The target is a DUF2199 domain-containing protein from Xanthomonadaceae.

Target sequence: MTTTSLTCSSCGQIHALDDMELTFARPEPIDQIPEAERTTKVKQNKDLASIGYDKFFVRTLLPLPVLDRDEPYNLGVWAEVSEETFFRIRDLWDEPEQDKEPAFQATLQNRIPNLPETCGLPVMLHLTGPMTRPRLTVPPSDHPLHAQQCQGITAHIANQYTQGHGAQV

Starting minibinder: QPYTAEELREIEARVRAFLREVGAEFLSPDLDDSGELTFEFRNPDGRVLSLPHRRSRPISSGHSRENLRRAFPRRQ

The two are predicted to dock like this:
């Protein structure tokens, strides 16, 4: 049995995966398409996806600052964007100065466990340069993700995101 | 920064211990051409999910604009 985990000093739990982050392989609308139908209905690569010309998605990171750490907890989520925005992002993909583009309106399209509904949550998508994934910011609202992004989260909460992903039923 | 074999074994051991604790089935590690390390697993409800390691997570795919235009053409 493994014994390499450290016990958290603030809650007494083992945070064995504090260097892992919750991530989603697909946007929720694509998850709803039966796998057998995806090859004809869905275009995708590692970072971009579409359902025909109906819906368009970009793989992103939603950073949550972590108190007592230098690096954030990056939620790996998909953002839905307009057709115009998708093709603009496609055309900027390898541009060295893409990060000077103004932020795009988008919606979050994954159901994050243990939060109020996150599918459809309004977000802003920021390009961050051709070698890094776009970053999401959550505009002011009473959804907990806004406060978490502005104020930060504890390492315990970050671990709960990771544990919720692995234990989700 | 590439992973050493020792680092990969240590990270995998921690992932396996976590998955065992939550009742999930370890499937495979994946280290792709861009250096992204992820671990695939099956949770108790049968869904296959992944956990990326933080060191590798920021890198977008290296697709050229030309390849993306081919993969995602505008409608005519």
């Amino acid at each position: 049995m493994t014994t390499t985990s450290l016990t958290c000093s603030s809650c007494g739990q083992i945070h064995a995966l504090d260097d892992m982050e919750l991530t989603f392989a697909r946007p929720e609308p694509i998850d709803q398409i039966p796998e057998a139908e995806r090859t004809t209905k869905v275009k995708q690569n590692k970072d971009l996806a579409s359902i025909g010309y109906d819906k368009f998605f970009v793989r992103t990171l939603l950073p949550l600052p972590v108190l007592d750490r230098d690096e954030p907890y990056n939620l790996g989520v998909w953002a839905e964007v307009s057709e115009e925005t998708f093709f603009r992002i496609r055309d900027l993909w390898d541009e060295p100065e893409q990060d000077k583009e103004p932020a795009f309106q988008a919606t979050l399209q994954n159901r994050i466990p243990n939060l109020p509904e996150t599918c459809g949550l309004p977000v802003m998508l920021h390009l961050t340069g051709p070698m890094t994934r776009p970053r999401l910011t959550v505009p002011p609202s009473d959804h907990p993700l806004h406060a978490q992004q502005c104020q930060g989260i504890t390492a315990h909460i970050a671990n709960q995101y990771t544990q919720g992903h692995g234990a989700q039923v | 920064q590439p992973y050493t074999a020792e680092e990969l074994r240590e990270i995998e051991a921690r992932v396996r211990a976590f998955l065992r604790e939550v009742g999930a089935e370890f499937l495979s590690p994946d280290l792709d051409d861009s250096g992204e390390l992820t671990f695939e697993f099956r949770n108790p409800d049968g869904r296959v999910l992944s956990l990326p390691h933080r060191r590798s997570r920021p890198i977008s795919s290296g697709h050229s604009r030309e390849n993306l235009r081919r993969a995602f053409p505008r409608r005519q």

All structures and effects on binding were computed by prediction, not measured.

## Design 1: position 54

Phenylalanine in place of the binder's Arg54 left predicted binding about level. This loop arginine had hydrogen-bonded to the target's Asp18 and Asp19 and paired with Glu21, whereas the ring only grazed Asp19. Removing a positive charge near the target's Arg69 may have offset those losses. The starting design remained the current lead.

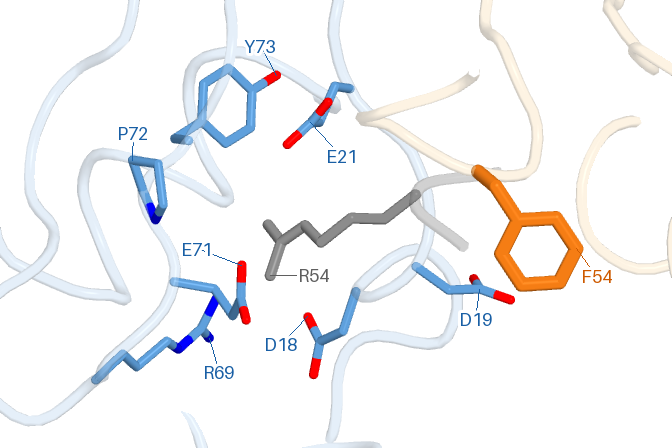
Phenylalanine in place of Arg54 near Asp18, Asp19 and Glu21, with the old side chain gray, the new one orange and target residues blue. Each close-up shows one of several predicted models, with close polar atoms joined by dashes; a bond that most other predictions lack is treated as absent in the text.

## Design 2: positions 45 and 54

With isoleucine in place of Asp45 and tyrosine in place of Arg54, the score was essentially unchanged. Loop position 45 shifted its contact from the target's Val169 to Gln168, and tyrosine merely brushed Asp19 and Glu21. Arginine's bonds again looked dispensable, but neither substitution was kept.

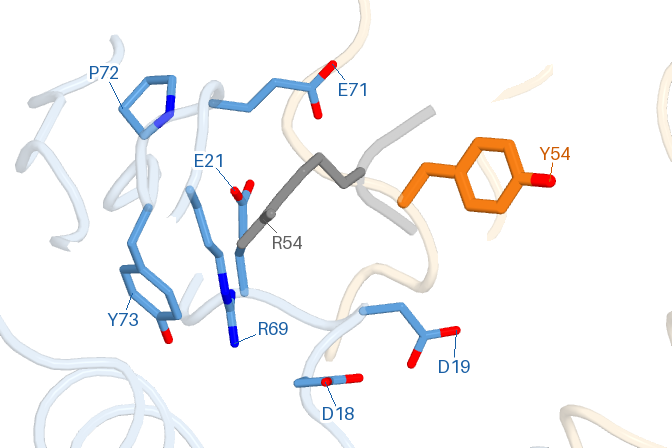
Tyrosine in place of Arg54 near the target's Asp18, Asp19 and Glu21.

## Design 3: position 63

Leucine in place of His63 was expected to make a stronger binder. It gave up a hydrogen bond to the target's Asn45 and sat only loosely against Asn45, Trp93 and Asp94, while the binder's Arg47 gained a salt bridge to the target's Asp31. The local contacts did not explain the improvement. This became the current lead.

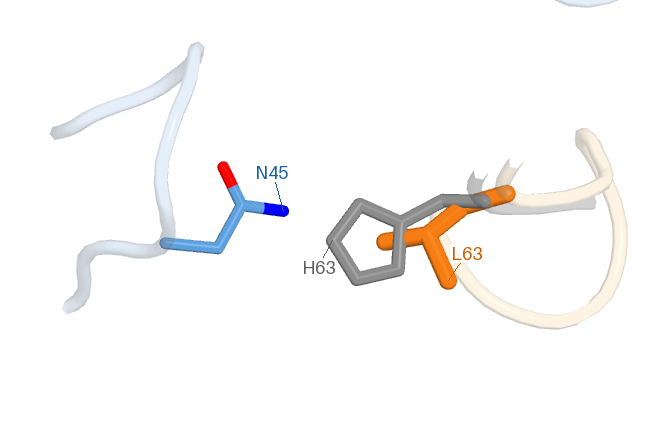
Leucine in place of His63 beside the target's Asn45.

## Design 4: positions 68 and 75

Glutamate in place of both Leu68 and Arg75 was inferior by the score, and no reliable binding arrangement emerged. Leu68, in the binder's second helix, had nestled against the target's Leu48, Arg90 and Trp93, while Arg75 had touched Tyr53 and paired with Glu83. Putting a charge on that largely hydrophobic helix contact was a plausible cost, though not separately tested.

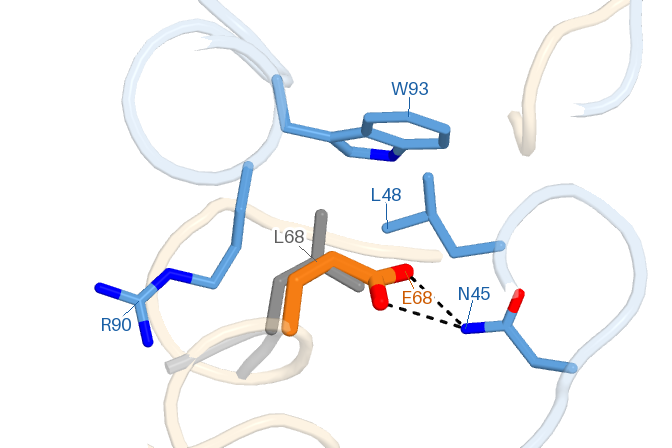
Glutamate in place of Leu68 with the target's Leu48, Arg90 and Trp93.

## Design 5: positions 6 and 50

A weaker binder was expected from tyrosine in place of Glu6 and asparagine in place of Ser50. Position 6 made no lasting target contact either way. Position 50, in the third strand, exchanged a hydrogen bond to the target's His165 for backbone pairing with Thr23. The first helix lost packing on the target's Met20 and Gly166, perhaps outweighing the strands' new contacts.

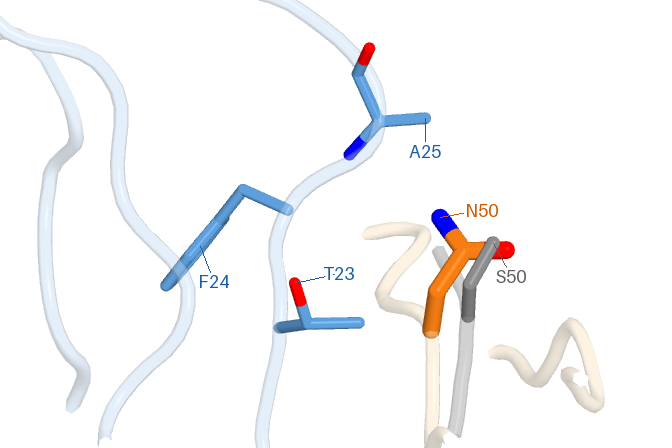
Asparagine in place of Ser50 beside the target's Thr23 and Phe24.

## Design 6: positions 45 and 72

Threonine in place of Asp45, with glutamate in place of Phe72, was far inferior by the score. The complex could not be modelled with confidence. Asp45 had hardly reached the target, but Phe72 had filled a site formed by the target's Lys43, Gln44, Asn45, Leu48, Ala49 and Phe86. Replacing that ring with a carboxylate was the likelier cause.

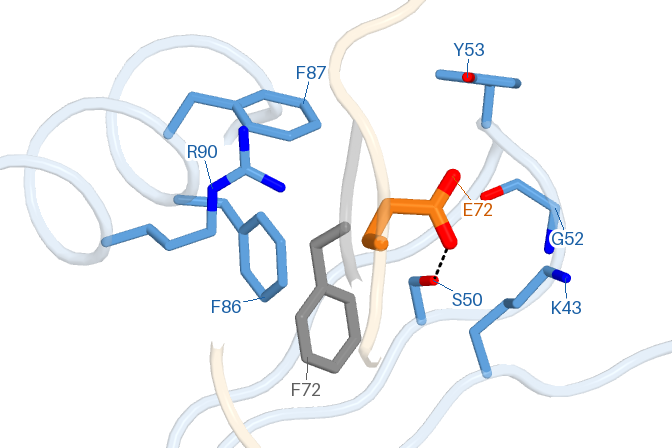
Glutamate in place of Phe72 with the target's Lys43, Phe86 and Arg90.

## Design 7: positions 49 and 72

The design with aspartate in place of Leu49 and leucine in place of Phe72 was expected to be a much weaker binder. Its placement on the target was again uncertain. Leu49 had rested on the target's Phe24 and His165, a poor setting for an acid, and leucine may have underfilled the phenylalanine site. Either could have been responsible.

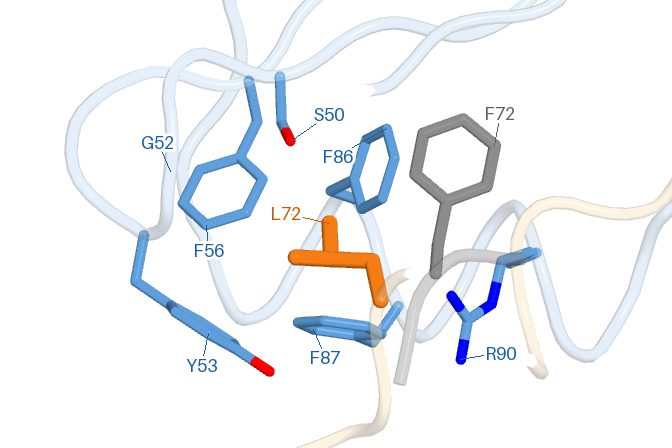
Leucine in place of Phe72 with the target's Tyr53, Phe86 and Arg90.

## Design 8: positions 10 and 18

Aspartate in place of Glu10 and glutamate in place of Phe18 made the design inferior by the score. Both lay in the first helix, where position 10 had no persistent target contact. Phe18 had spanned the target's Leu17, Gln163 and Gly166; glutamate reached only Ala16 and Leu17. The binder's Val22 and Phe41 also lost contacts, suggesting that the ring helped hold the target's C-terminal segment.

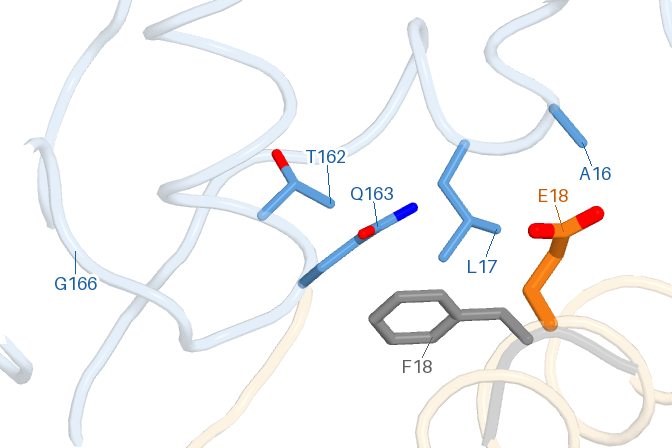
Glutamate in place of Phe18 among the target's Ala16, Leu17 and Gln163.

## Design 9: positions 58 and 75

Asparagine in place of Pro58, together with aspartate in place of Arg75, was expected to give a much stronger binder. Proline had leaned on the target's Leu61. Asparagine kept that contact, added Thr132 and hydrogen-bonded to the backbone of Arg133, plausibly because it offers donors that proline lacks. Asp75 stayed against the target's Tyr53 but lost the Glu83 salt bridge. Both substitutions entered the current lead, their separate contributions unknown.

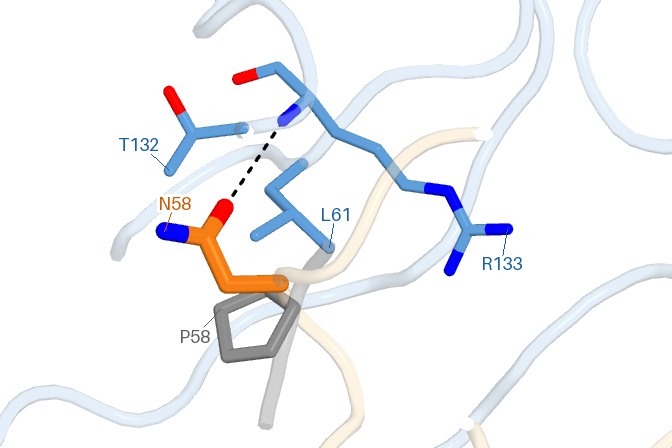
Asparagine in place of Pro58 beside the target's Leu61, Thr132 and Arg133.

## Design 10: positions 47 and 63

Tyrosine in place of Arg47 and glutamine in place of Leu63 left the design far inferior by the score. Arg47, on the third strand, had paired with the target's Asp31 and hydrogen-bonded to Val169; tyrosine lay against Pro113 instead. Gln63, like leucine, made only glancing contact. The lost charge pair may have mattered, although leucine's earlier benefit may also have disappeared.

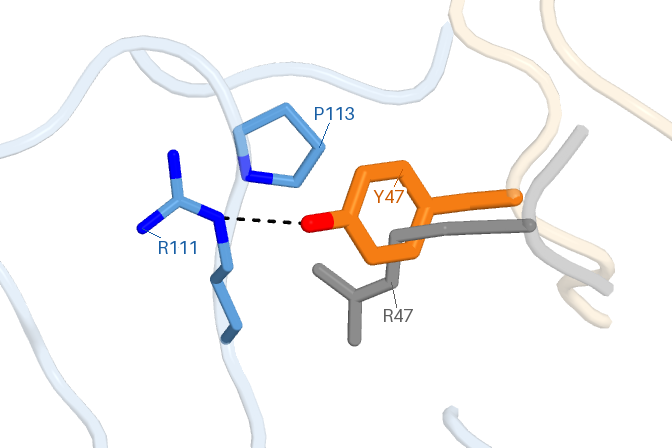
Tyrosine in place of Arg47 near the target's Arg111 and Pro113, with the old binder laid onto the new pose.

## Design 11: position 72

Histidine in place of Phe72 was expected to make a weaker binder. It preserved the backbone hydrogen bond to the target's Arg90 and packing on Lys43, Gln44, Leu48 and Phe86, but no longer reached Asn45 or Ala49. This lone substitution suggested that the site preferred a larger, less polar ring.

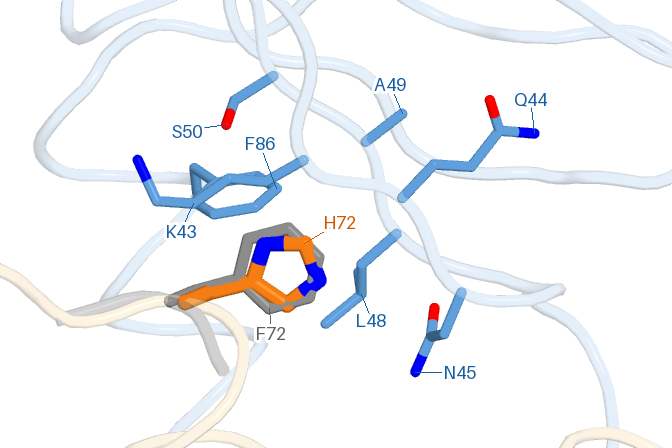
Histidine in place of Phe72 among the target's Lys43, Leu48 and Phe86.

## Design 12: positions 61 and 63

With leucine in place of Ser61 and phenylalanine in place of Leu63, a much weaker binder was expected. Ser61 had hydrogen-bonded to the target's Asp47 and Trp93 through both side chain and backbone, and leucine scarcely met either. Phe63 settled against the target's Asn45. The loss probably reflected the loop's missing polar anchor, though phenylalanine could have contributed.

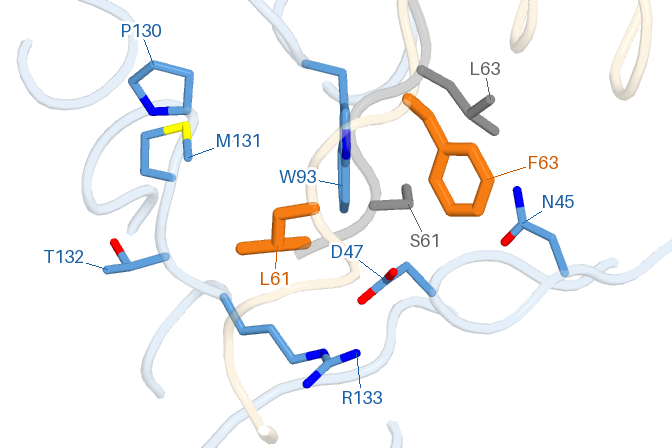
Leucine in place of Ser61 and phenylalanine in place of Leu63 near the target's Asn45, Asp47 and Trp93.

## Design 13: positions 68 and 69

Phenylalanine in place of Leu68 plus asparagine in place of Arg69 proved far inferior by the score. The ring retained the target's Leu48 and Trp93 but traded Arg90 for Asn45. Asn69 hydrogen-bonded to the target's Arg90, removing a like-charge pairing but also the salt bridge to Asp91. Extra bulk, the missing bridge or both may have unsettled the helix.

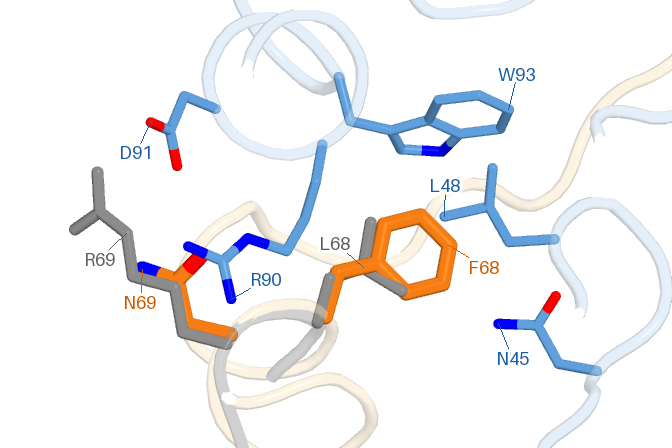
Phenylalanine in place of Leu68 and asparagine in place of Arg69 by the target's Leu48, Arg90, Asp91 and Trp93.

## Design 14: positions 45 and 55

Histidine in place of Asp45 and serine in place of Arg55 were expected to yield a much weaker binder. His45 rested on the target's Val169, which aspartate had only skimmed, and neither residue at 55 engaged the target consistently. The binder's Phe41 and Leu51 lost contact with the target's His165, but the size of the drop remained unexplained.

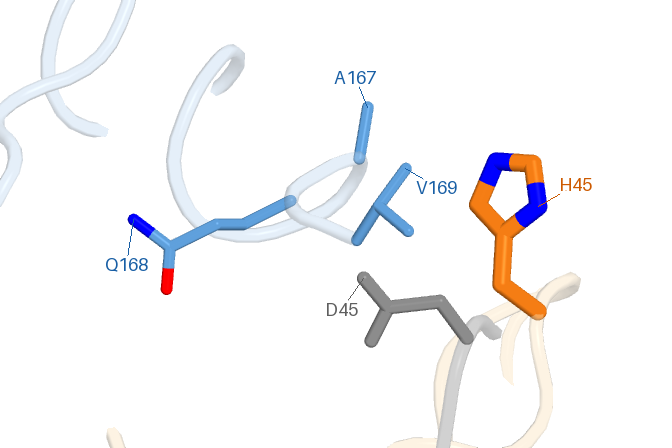
Histidine in place of Asp45 near the target's Gln168 and Val169.

## Design 15: positions 52 and 71

Valine in place of Pro52, with glutamine in place of Ala71, was far superior by the score. Valine kept proline's contact with the target's Thr23 and added packing and a backbone hydrogen bond with Glu21, as suits a strand residue with a free amide NH. Gln71 hydrogen-bonded to the target's Asn45, where alanine had only grazed Lys43. Either could have helped, and both joined the current lead.

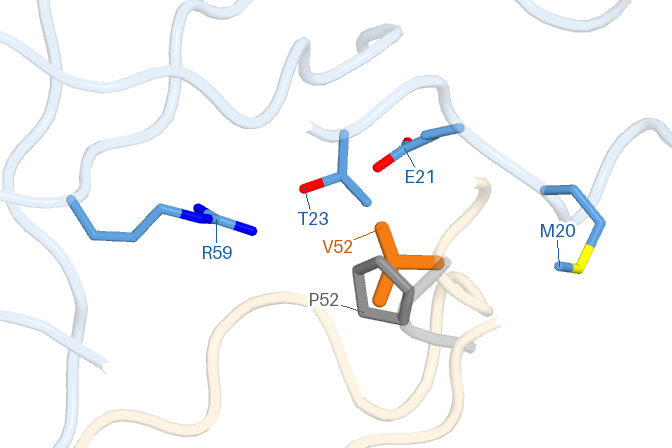
Valine in place of Pro52 beside the target's Glu21 and Thr23.

## Design 16: positions 52 and 65

Alanine in place of Val52 and lysine in place of Arg65 made little difference to expected binding. Alanine lost packing on the target's Glu21 but retained the backbone bond, suggesting that backbone pairing mattered more than side-chain size. Lysine preserved the salt bridges to the target's Asp94 and Glu95. Neither substitution was carried forward.

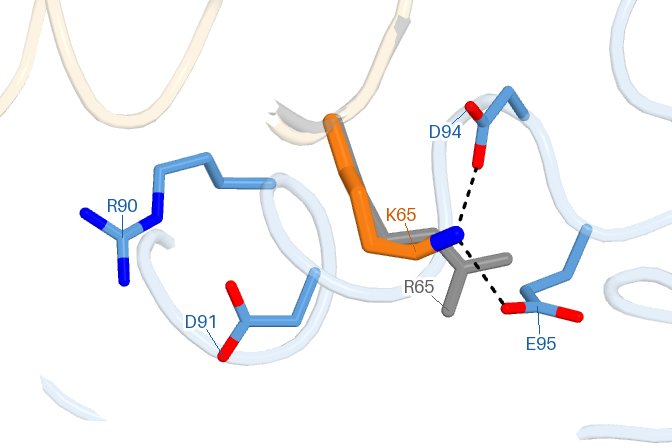
Lysine in place of Arg65 near the target's Asp91, Asp94 and Glu95.

## What the predictions favor

Design 15 was the best overall, carrying Val52, Asn58, Leu63, Gln71 and Asp75. It had a confidently modelled interface and was expected to be a much stronger binder than the starting design.

Final sequence: QPYTAEELREIEARVRAFLREVGAEFLSPDLDDSGELTFEFRNPDGRVLSLVHRRSRNISSGLSRENLRRQFPRDQ

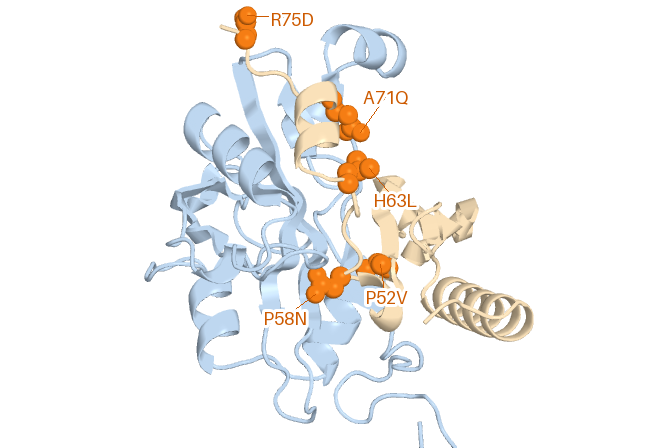
The final complex, with the target pale blue, the binder pale orange and side chains differing from the start as orange spheres.

The predictions favored hydrophobic anchors on the binder: Phe72 against the target's Leu48 and Phe86, Leu68 against Leu48 and Trp93, Phe18 against Leu17 and Gln163, and Leu49 against Phe24. Acids at these positions appeared only in inferior designs, and even histidine fell short at 72.

They also favored non-proline residues at binder positions 52 and 58, able to hydrogen-bond with the backbone of the target's Glu21 and Arg133. Other preferences were small polar Ser61 for the target's Asp47 and Trp93, Gln71 for Asn45, a positive charge at 65 for Asp94 and Glu95, and retaining Arg47, Leu63 and Arg69. Position 54 tolerated aromatic rings without benefit. Most of these preferences came from paired substitutions and remain inferences.